Point mutations in a minibinder against a BON domain-containing protein

The starting design was an 89-residue minibinder that laid its first and third helices against a mostly helical site on a BON domain-containing protein from sulfur-oxidizing symbionts. All structures and binding effects described here were computed, and none was measured.

Target sequence, possibly a single domain of the protein: MDDSQIEIEAIGIMNDHPEIDEVAQTSPISHNRQLLLIGQTSNMEAARRYAKMVAAIPNVRAVFNEVEQGAHASFGDRTSDAYMTTKVKLSLTGMDIEGFDITRVNVSTFLDRVYLMGLVTRKEAAAVTNRVRGISGVKKVIDIFEYIDG

Starting binder sequence: HITQKEREYWMKVIRDVHRDFLMEVKRQMGDRMSPKIFKLIKDVKKAYQKVLDFLSDPESSDLDELLQLFDDFHEARMKLVDEVDKENQ

Structure prediction before any mutation:
Amino acid sequence: MDDSQIEIEAIGIMNDHPEIDEVAQTSPISHNRQLLLIGQTSNMEAARRYAKMVAAIPNVRAVFNEVEQGAHASFGDRTSDAYMTTKVKLSLTGMDIEGFDITRVNVSTFLDRVYLMGLVTRKEAAAVTNRVRGISGVKKVIDIFEYIDG
Amino acid sequence: HITQKEREYWMKVIRDVHRDFLMEVKRQMGDRMSPKIFKLIKDVKKAYQKVLDFLSDPESSDLDELLQLFDDFHEARMKLVDEVDKENQ
């Protein structure tokens, strides 16, 4: 089962549980079958229940529950998150690391928190994380890399 | 310094961002597109097209210029967000 199918099943579980859906807004992001949950909820128990259910999806290797307690993200917040994601990707394009390719790093954002996934060396992970922490407006960096090294 | 693979990746990202943004504007405004909203949508489309034109041109490779064009696109979108929020309270 590939990452797209895992994401589809995670969305389906949310659709099947309106009691969770009405208090939580989450985005499931799967990379190499590691499932990241980002978003916000007014009820953290609902978010924990959702994380438990999606952990049972076939071939999910791990669930990283990064859902935060908070109010719904505004239209401006969501627009600013999309901008932050692209700004991070552009900043990483300029990195001078032999063999590095931005397409190996998955970048997601929520309310100025940046989530990094991908298949990278430890040197690449350290460099990427340090670069992203230095970008104006980033509040927190969460790195969920898998190491391919070395 | 921008590879063709990177250009294609960013063009896809920017198209998705633009499409999703305009769909959300339509969702919030419905049939109530004021002349001011319509003008701001045009401003966003102009800024978006400049980003695409840069990415489509293999001679355009200055990352600072690309960043500025993306900042302009973001500023145009936030002006529209502010007006949408104002008109919806």

At one end of the site, binder Phe21, Glu24, Val25, Gln28, Val81 and Val84 gathered around target Phe75. In the middle, the binder's third helix ran past target Thr79, Tyr83, Thr86 and Leu90. At the other end, the beginning of its first helix met target Lys89, Thr93 and Thr103, and binder Lys5 formed a salt bridge with target Asp101.

The F21Q mutation replaced a phenylalanine in the binder's first helix that rested against target Phe75 and Thr79. The mutant underperformed the starting design in silico. Gln21 still reached Phe75 but not Thr79, suggesting that a flexible, polar amide filled this space less well than an aromatic ring.

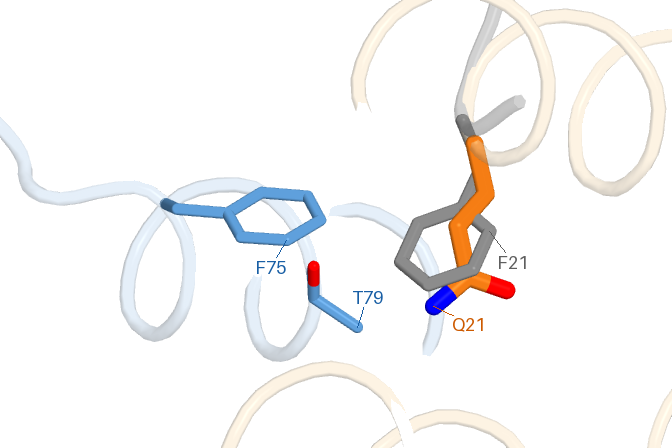
F21Q beside target Phe75 and Thr79, with the old side chain in gray, the new one in orange and target residues in blue. Here and below, any dashes link polar atoms that lie close in one sampled model; the text goes by what most predictions agree on, which may be fewer bonds.

In the binder's third helix, H74A removed an imidazole that lay against target Ser80 and Tyr83. The mutation was predicted to be tolerated, but brought no gain and was not kept. Ala74 touched only Tyr83, and binder Arg77 lost contact with target Thr79. Those losses apparently cost little in this background.

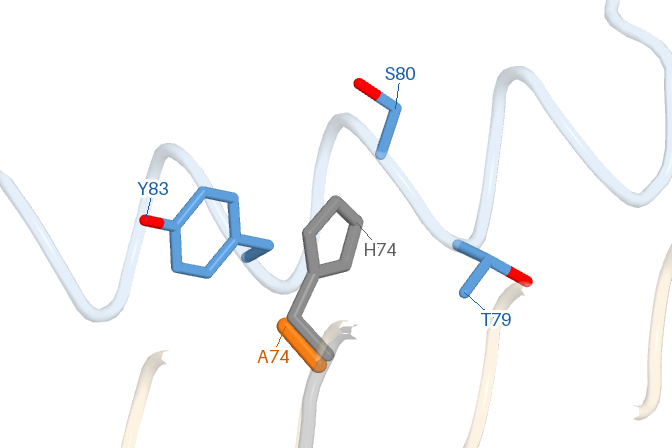
H74A with target Thr79, Ser80 and Tyr83.

F21E put a carboxylate in place of the binder ring that contacted target Phe75 and Thr79. Predicted affinity fell sharply relative to the starting design. The mutant could not be placed reliably on the target, so its contacts were unknown. Burying a charge generally costs more than burying a neutral amide, which may explain why glutamate fared worse than glutamine.

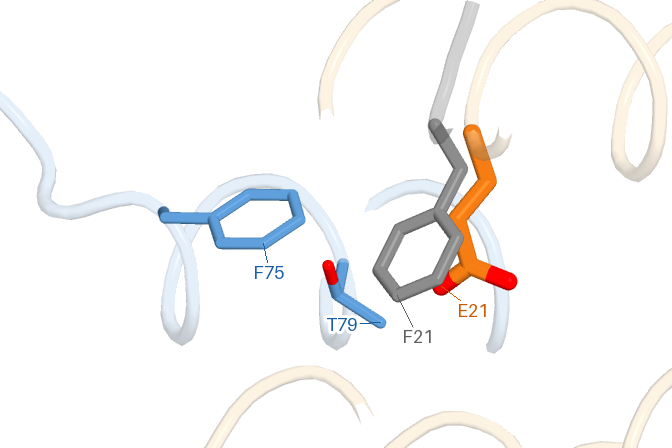
F21E with target Phe75 and Thr79.

H74L gave the binder an aliphatic side chain where histidine had met target Ser80 and Tyr83. Computed binding went down. Leu74 retained only Tyr83, which also picked up binder Val17 and Phe73, while binder Phe70 reached target Lys87. However, the hydrogen bond from binder Asp71 to Tyr83 disappeared, and binder Arg77 and Met78 left target Thr79. Since alanine had been tolerated, the branched leucine probably did harm by rearranging the surrounding interface.

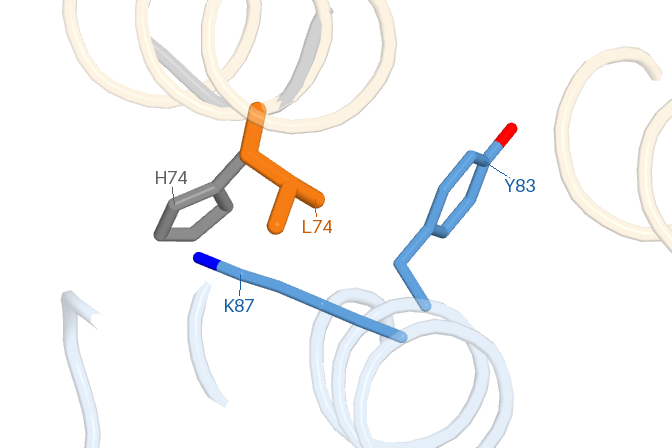
H74L with target Tyr83 and Lys87, the old binder superimposed on the new pose.

Near the start of the binder's first helix, E6L replaced a glutamate that leaned on target Thr93. This mutant outperformed the starting design in silico by a wide margin and became the current lead. Leu6 touched the same threonine, so the gain probably came from the character of the contact. Leucine can cover a threonine methyl group without the cost of stripping water from a carboxylate.

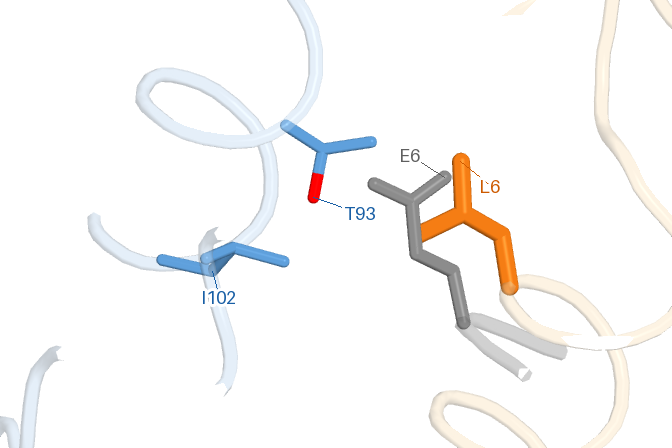
E6L with target Thr93 and Ile102.

With E6L carried forward, R77L changed an arginine in the binder's third helix that contacted target Thr79. The predicted effect was strongly negative. Leu77 still lay against Thr79 and nothing changed elsewhere, so the contacts did not explain the result.

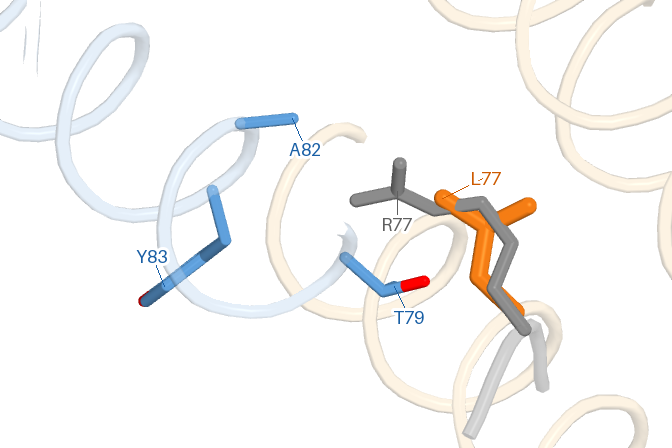
R77L with target Thr79, Ala82 and Tyr83.

One turn along the same helix, V81I enlarged a binder valine seated against target Phe75 and Thr79. Computed binding went far down from that of the current lead. Ile81 kept both partners and added target Gly76. Binder Leu63 also reached target Leu90, and binder Asp71 formed a salt bridge with target Lys87. Binder Tyr9, Arg77 and Val84, however, parted from target Thr103, Thr79 and Phe75, respectively. The extra carbon may have overfilled a snug site and shifted the binder.

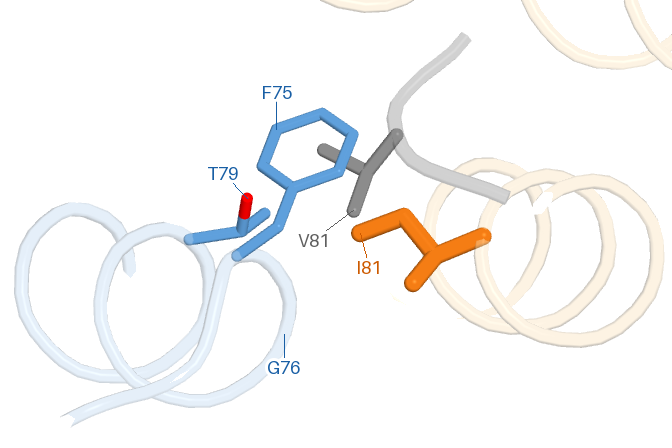
V81I with target Phe75, Gly76 and Thr79.

Y9L exchanged a tyrosine in the binder's first helix, then touching target Thr103, for leucine. Predicted affinity was essentially unchanged, and the current lead was retained. Leu9 only grazed Thr103, and binder Leu6 and Trp10 lost target Thr93 and Thr86, respectively. Gains along the third helix may have compensated: binder Phe70 met target Tyr83 and Lys87, and binder Asp71 paired with that lysine.

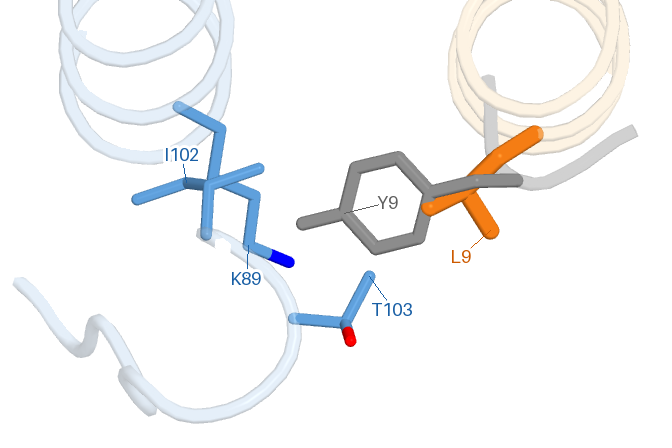
Y9L with target Lys89, Ile102 and Thr103.

W10V shortened the neighboring binder tryptophan, which spanned target Thr86, Lys89 and Leu90 and hydrogen-bonded to target Thr93 in the current lead. The mutation was predicted to be damaging. Val10 reached only Leu90. New contacts from binder Val13 to target Thr86, and from binder Phe70 to target Tyr83 and Lys87, apparently could not replace the broad indole and its hydrogen bond.

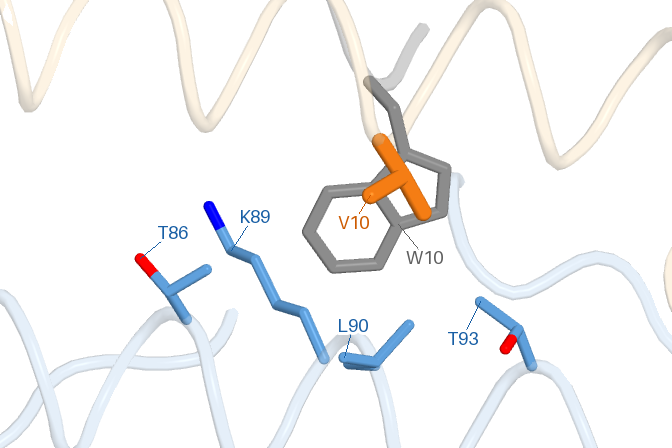
W10V with target Thr86, Lys89, Leu90 and Thr93.

E24Y placed an aromatic ring farther along the binder's first helix, where glutamate had touched target Phe75 and formed a salt bridge with target Arg78. The mutant greatly underperformed the current lead in silico. No dependable bound arrangement emerged. Loss of the charge pair, crowding by the larger ring, or both could have been responsible.

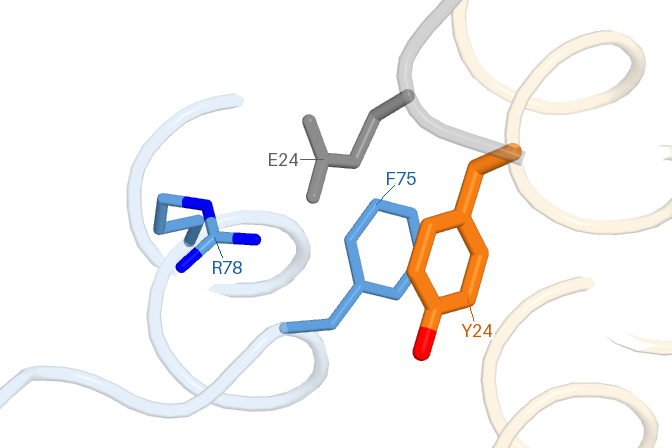
E24Y with target Phe75 and Arg78.

W10T substituted a small hydroxyl-bearing residue for the binder indole that covered target Thr86, Lys89 and Leu90 and bonded to Thr93. Predicted affinity fell. Like valine, Thr10 contacted only Leu90, and binder Tyr9 also lost target Thr103. The similar outcomes of a polar and a nonpolar replacement suggested that the problem was their short reach.

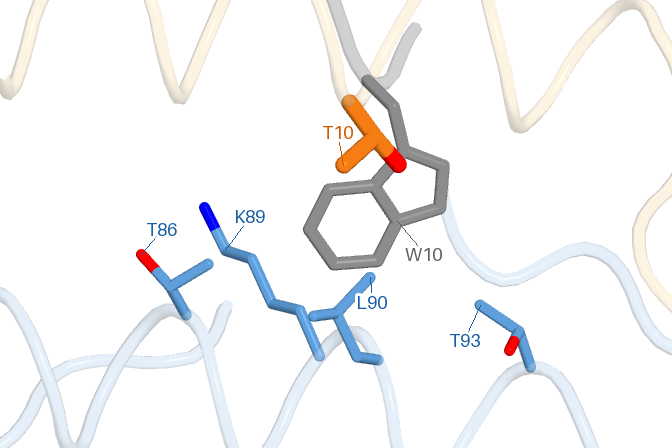
W10T with target Thr86, Lys89, Leu90 and Thr93.

H74A was then made in the binder carrying Leu6, again removing the ring that touched target Ser80 and Tyr83. Here the predicted effect was negative. As before, Ala74 kept only Tyr83, and binder Arg77 left target Thr79. These matching changes did not explain the different outcome, but the comparison showed that tolerance in one background need not carry over to another.

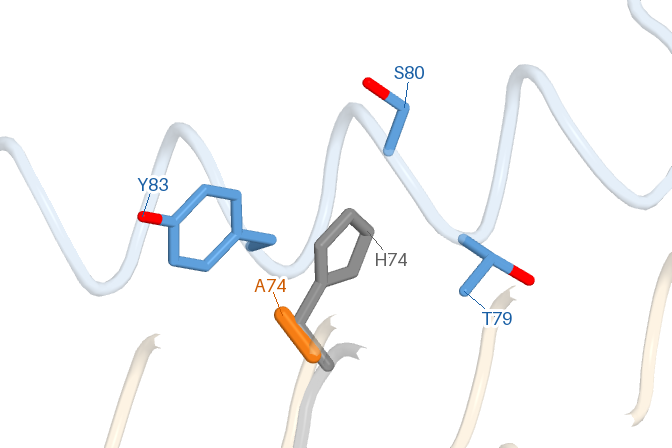
H74A in the Leu6 binder, with target Thr79, Ser80 and Tyr83.

F70V trimmed a phenylalanine in the binder's third helix that lay against target Thr86 and Leu90. The mutation was predicted to be advantageous, and E6L/F70V became the current lead. Val70 contacted target Tyr83 and Thr86, while binder Arg77 lost target Thr79. A compact hydrophobic side chain may have let the helix settle more comfortably against the middle of the site.

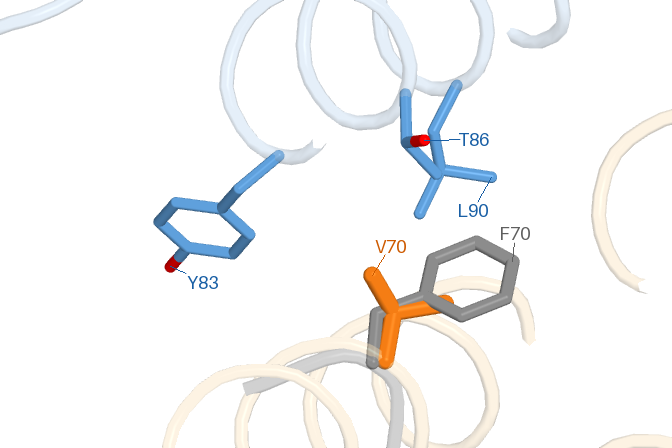
F70V with target Tyr83, Thr86 and Leu90.

In that double mutant, L66V shortened a leucine in the binder's third helix that rested on target Leu90. Computed binding went down. Val66 made only marginal contact with Leu90, although binder Val70 now reached it. Binder Tyr9 took over from binder Val13 at target Lys89, and the packing of binder Trp10 shifted from target Thr86 to Thr93. Valine was probably too short to cover the target leucine well from this position.

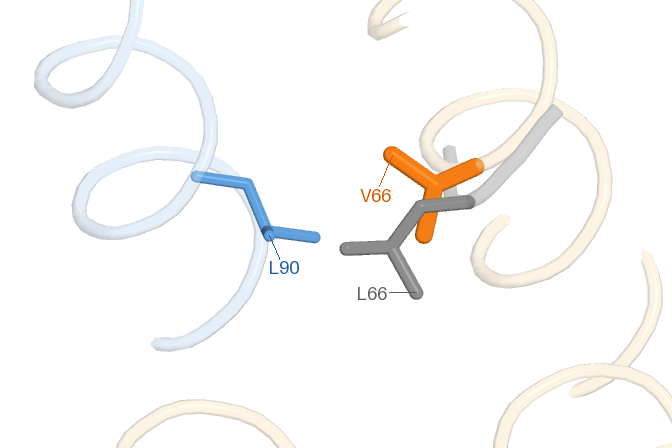
L66V with target Leu90.

V25L lengthened a valine in the binder's first helix that bordered target Phe75. The mutant performed about as well as the current lead in silico and was not adopted. Leu25 stayed on Phe75, and binder Arg77 regained target Thr79. This side of the target ring seemed to have room for an extra carbon, though no benefit followed.

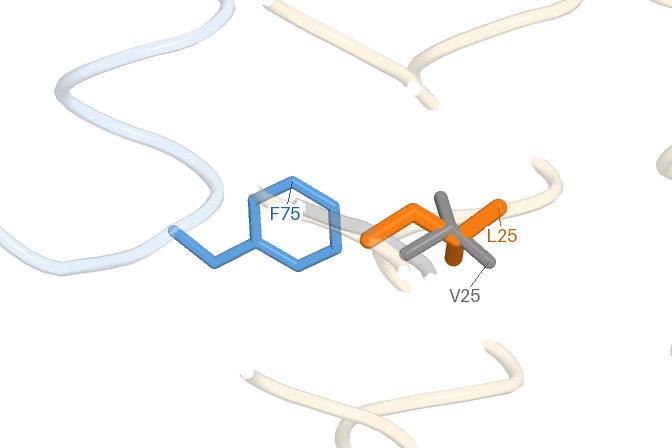
V25L with target Phe75.

L6F introduced an aromatic ring where the binder's leucine contacted target Thr93. Predicted affinity fell below that of the current lead. Phe6 remained on Thr93, but binder Tyr9, Val13 and Leu63 lost target Ile102, Lys89 and Thr93, respectively. Hydrophobicity alone therefore seemed insufficient here, with the larger, rigid ring probably holding its neighbors away from the target.

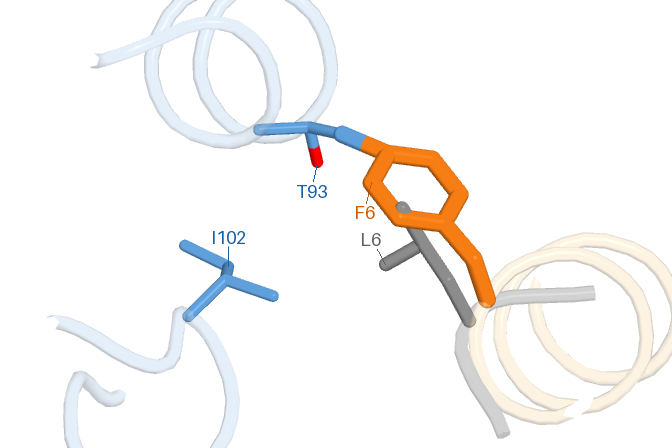
L6F with target Thr93 and Ile102.

Q28M replaced a glutamine in the binder's first helix, adjacent to target Phe75, with a nonpolar residue of similar length. The predicted effect was neutral, and the mutation was not kept. Met28 maintained the Phe75 contact, and binder Arg77 again reached target Thr79. Either flexible side chain apparently served to line this edge of the site.

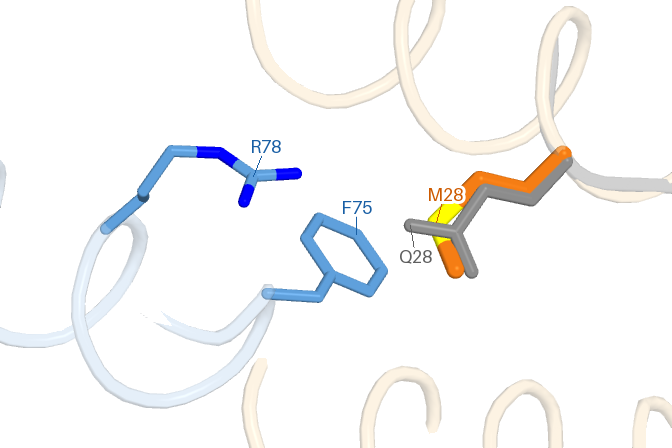
Q28M with target Phe75 and Arg78.

The best design overall was E6L/F70V, which far outperformed the starting design in silico and had a confidently modelled interface.

Final binder sequence: HITQKLREYWMKVIRDVHRDFLMEVKRQMGDRMSPKIFKLIKDVKKAYQKVLDFLSDPESSDLDELLQLVDDFHEARMKLVDEVDKENQ

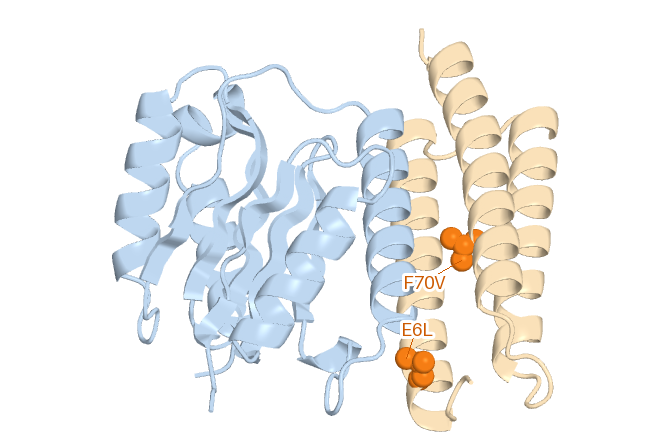
The final complex, with the target in pale blue, the binder in pale orange and the side chains changed by E6L/F70V as orange spheres.

Taken together, the predictions favored a closely fitted, largely nonpolar surface around target Phe75 and Thr79. This meant an aromatic residue at binder position 21, rather than an amide or acid, and valine at position 81, where even isoleucine was strongly disfavored. Binder Glu24, paired with target Arg78, was much preferred to tyrosine, whereas binder positions 25 and 28 accepted modest nonpolar substitutions. Near target Tyr83 and Thr86, the predictions favored a compact valine at binder position 70 and histidine at 74. They also favored keeping binder Arg77, for reasons the contacts did not reveal.

Around target Leu90 and Thr93, the preferred binder residues were a medium-sized aliphatic Leu6, a broad, hydrogen-bonding Trp10, and a Leu66 long enough to reach its partner. By these predictions, the changes to avoid were an acid at binder position 6 or 21, shorter side chains at 10 or 66, leucine at 74 or 77, and added bulk at 6, 24 or 81.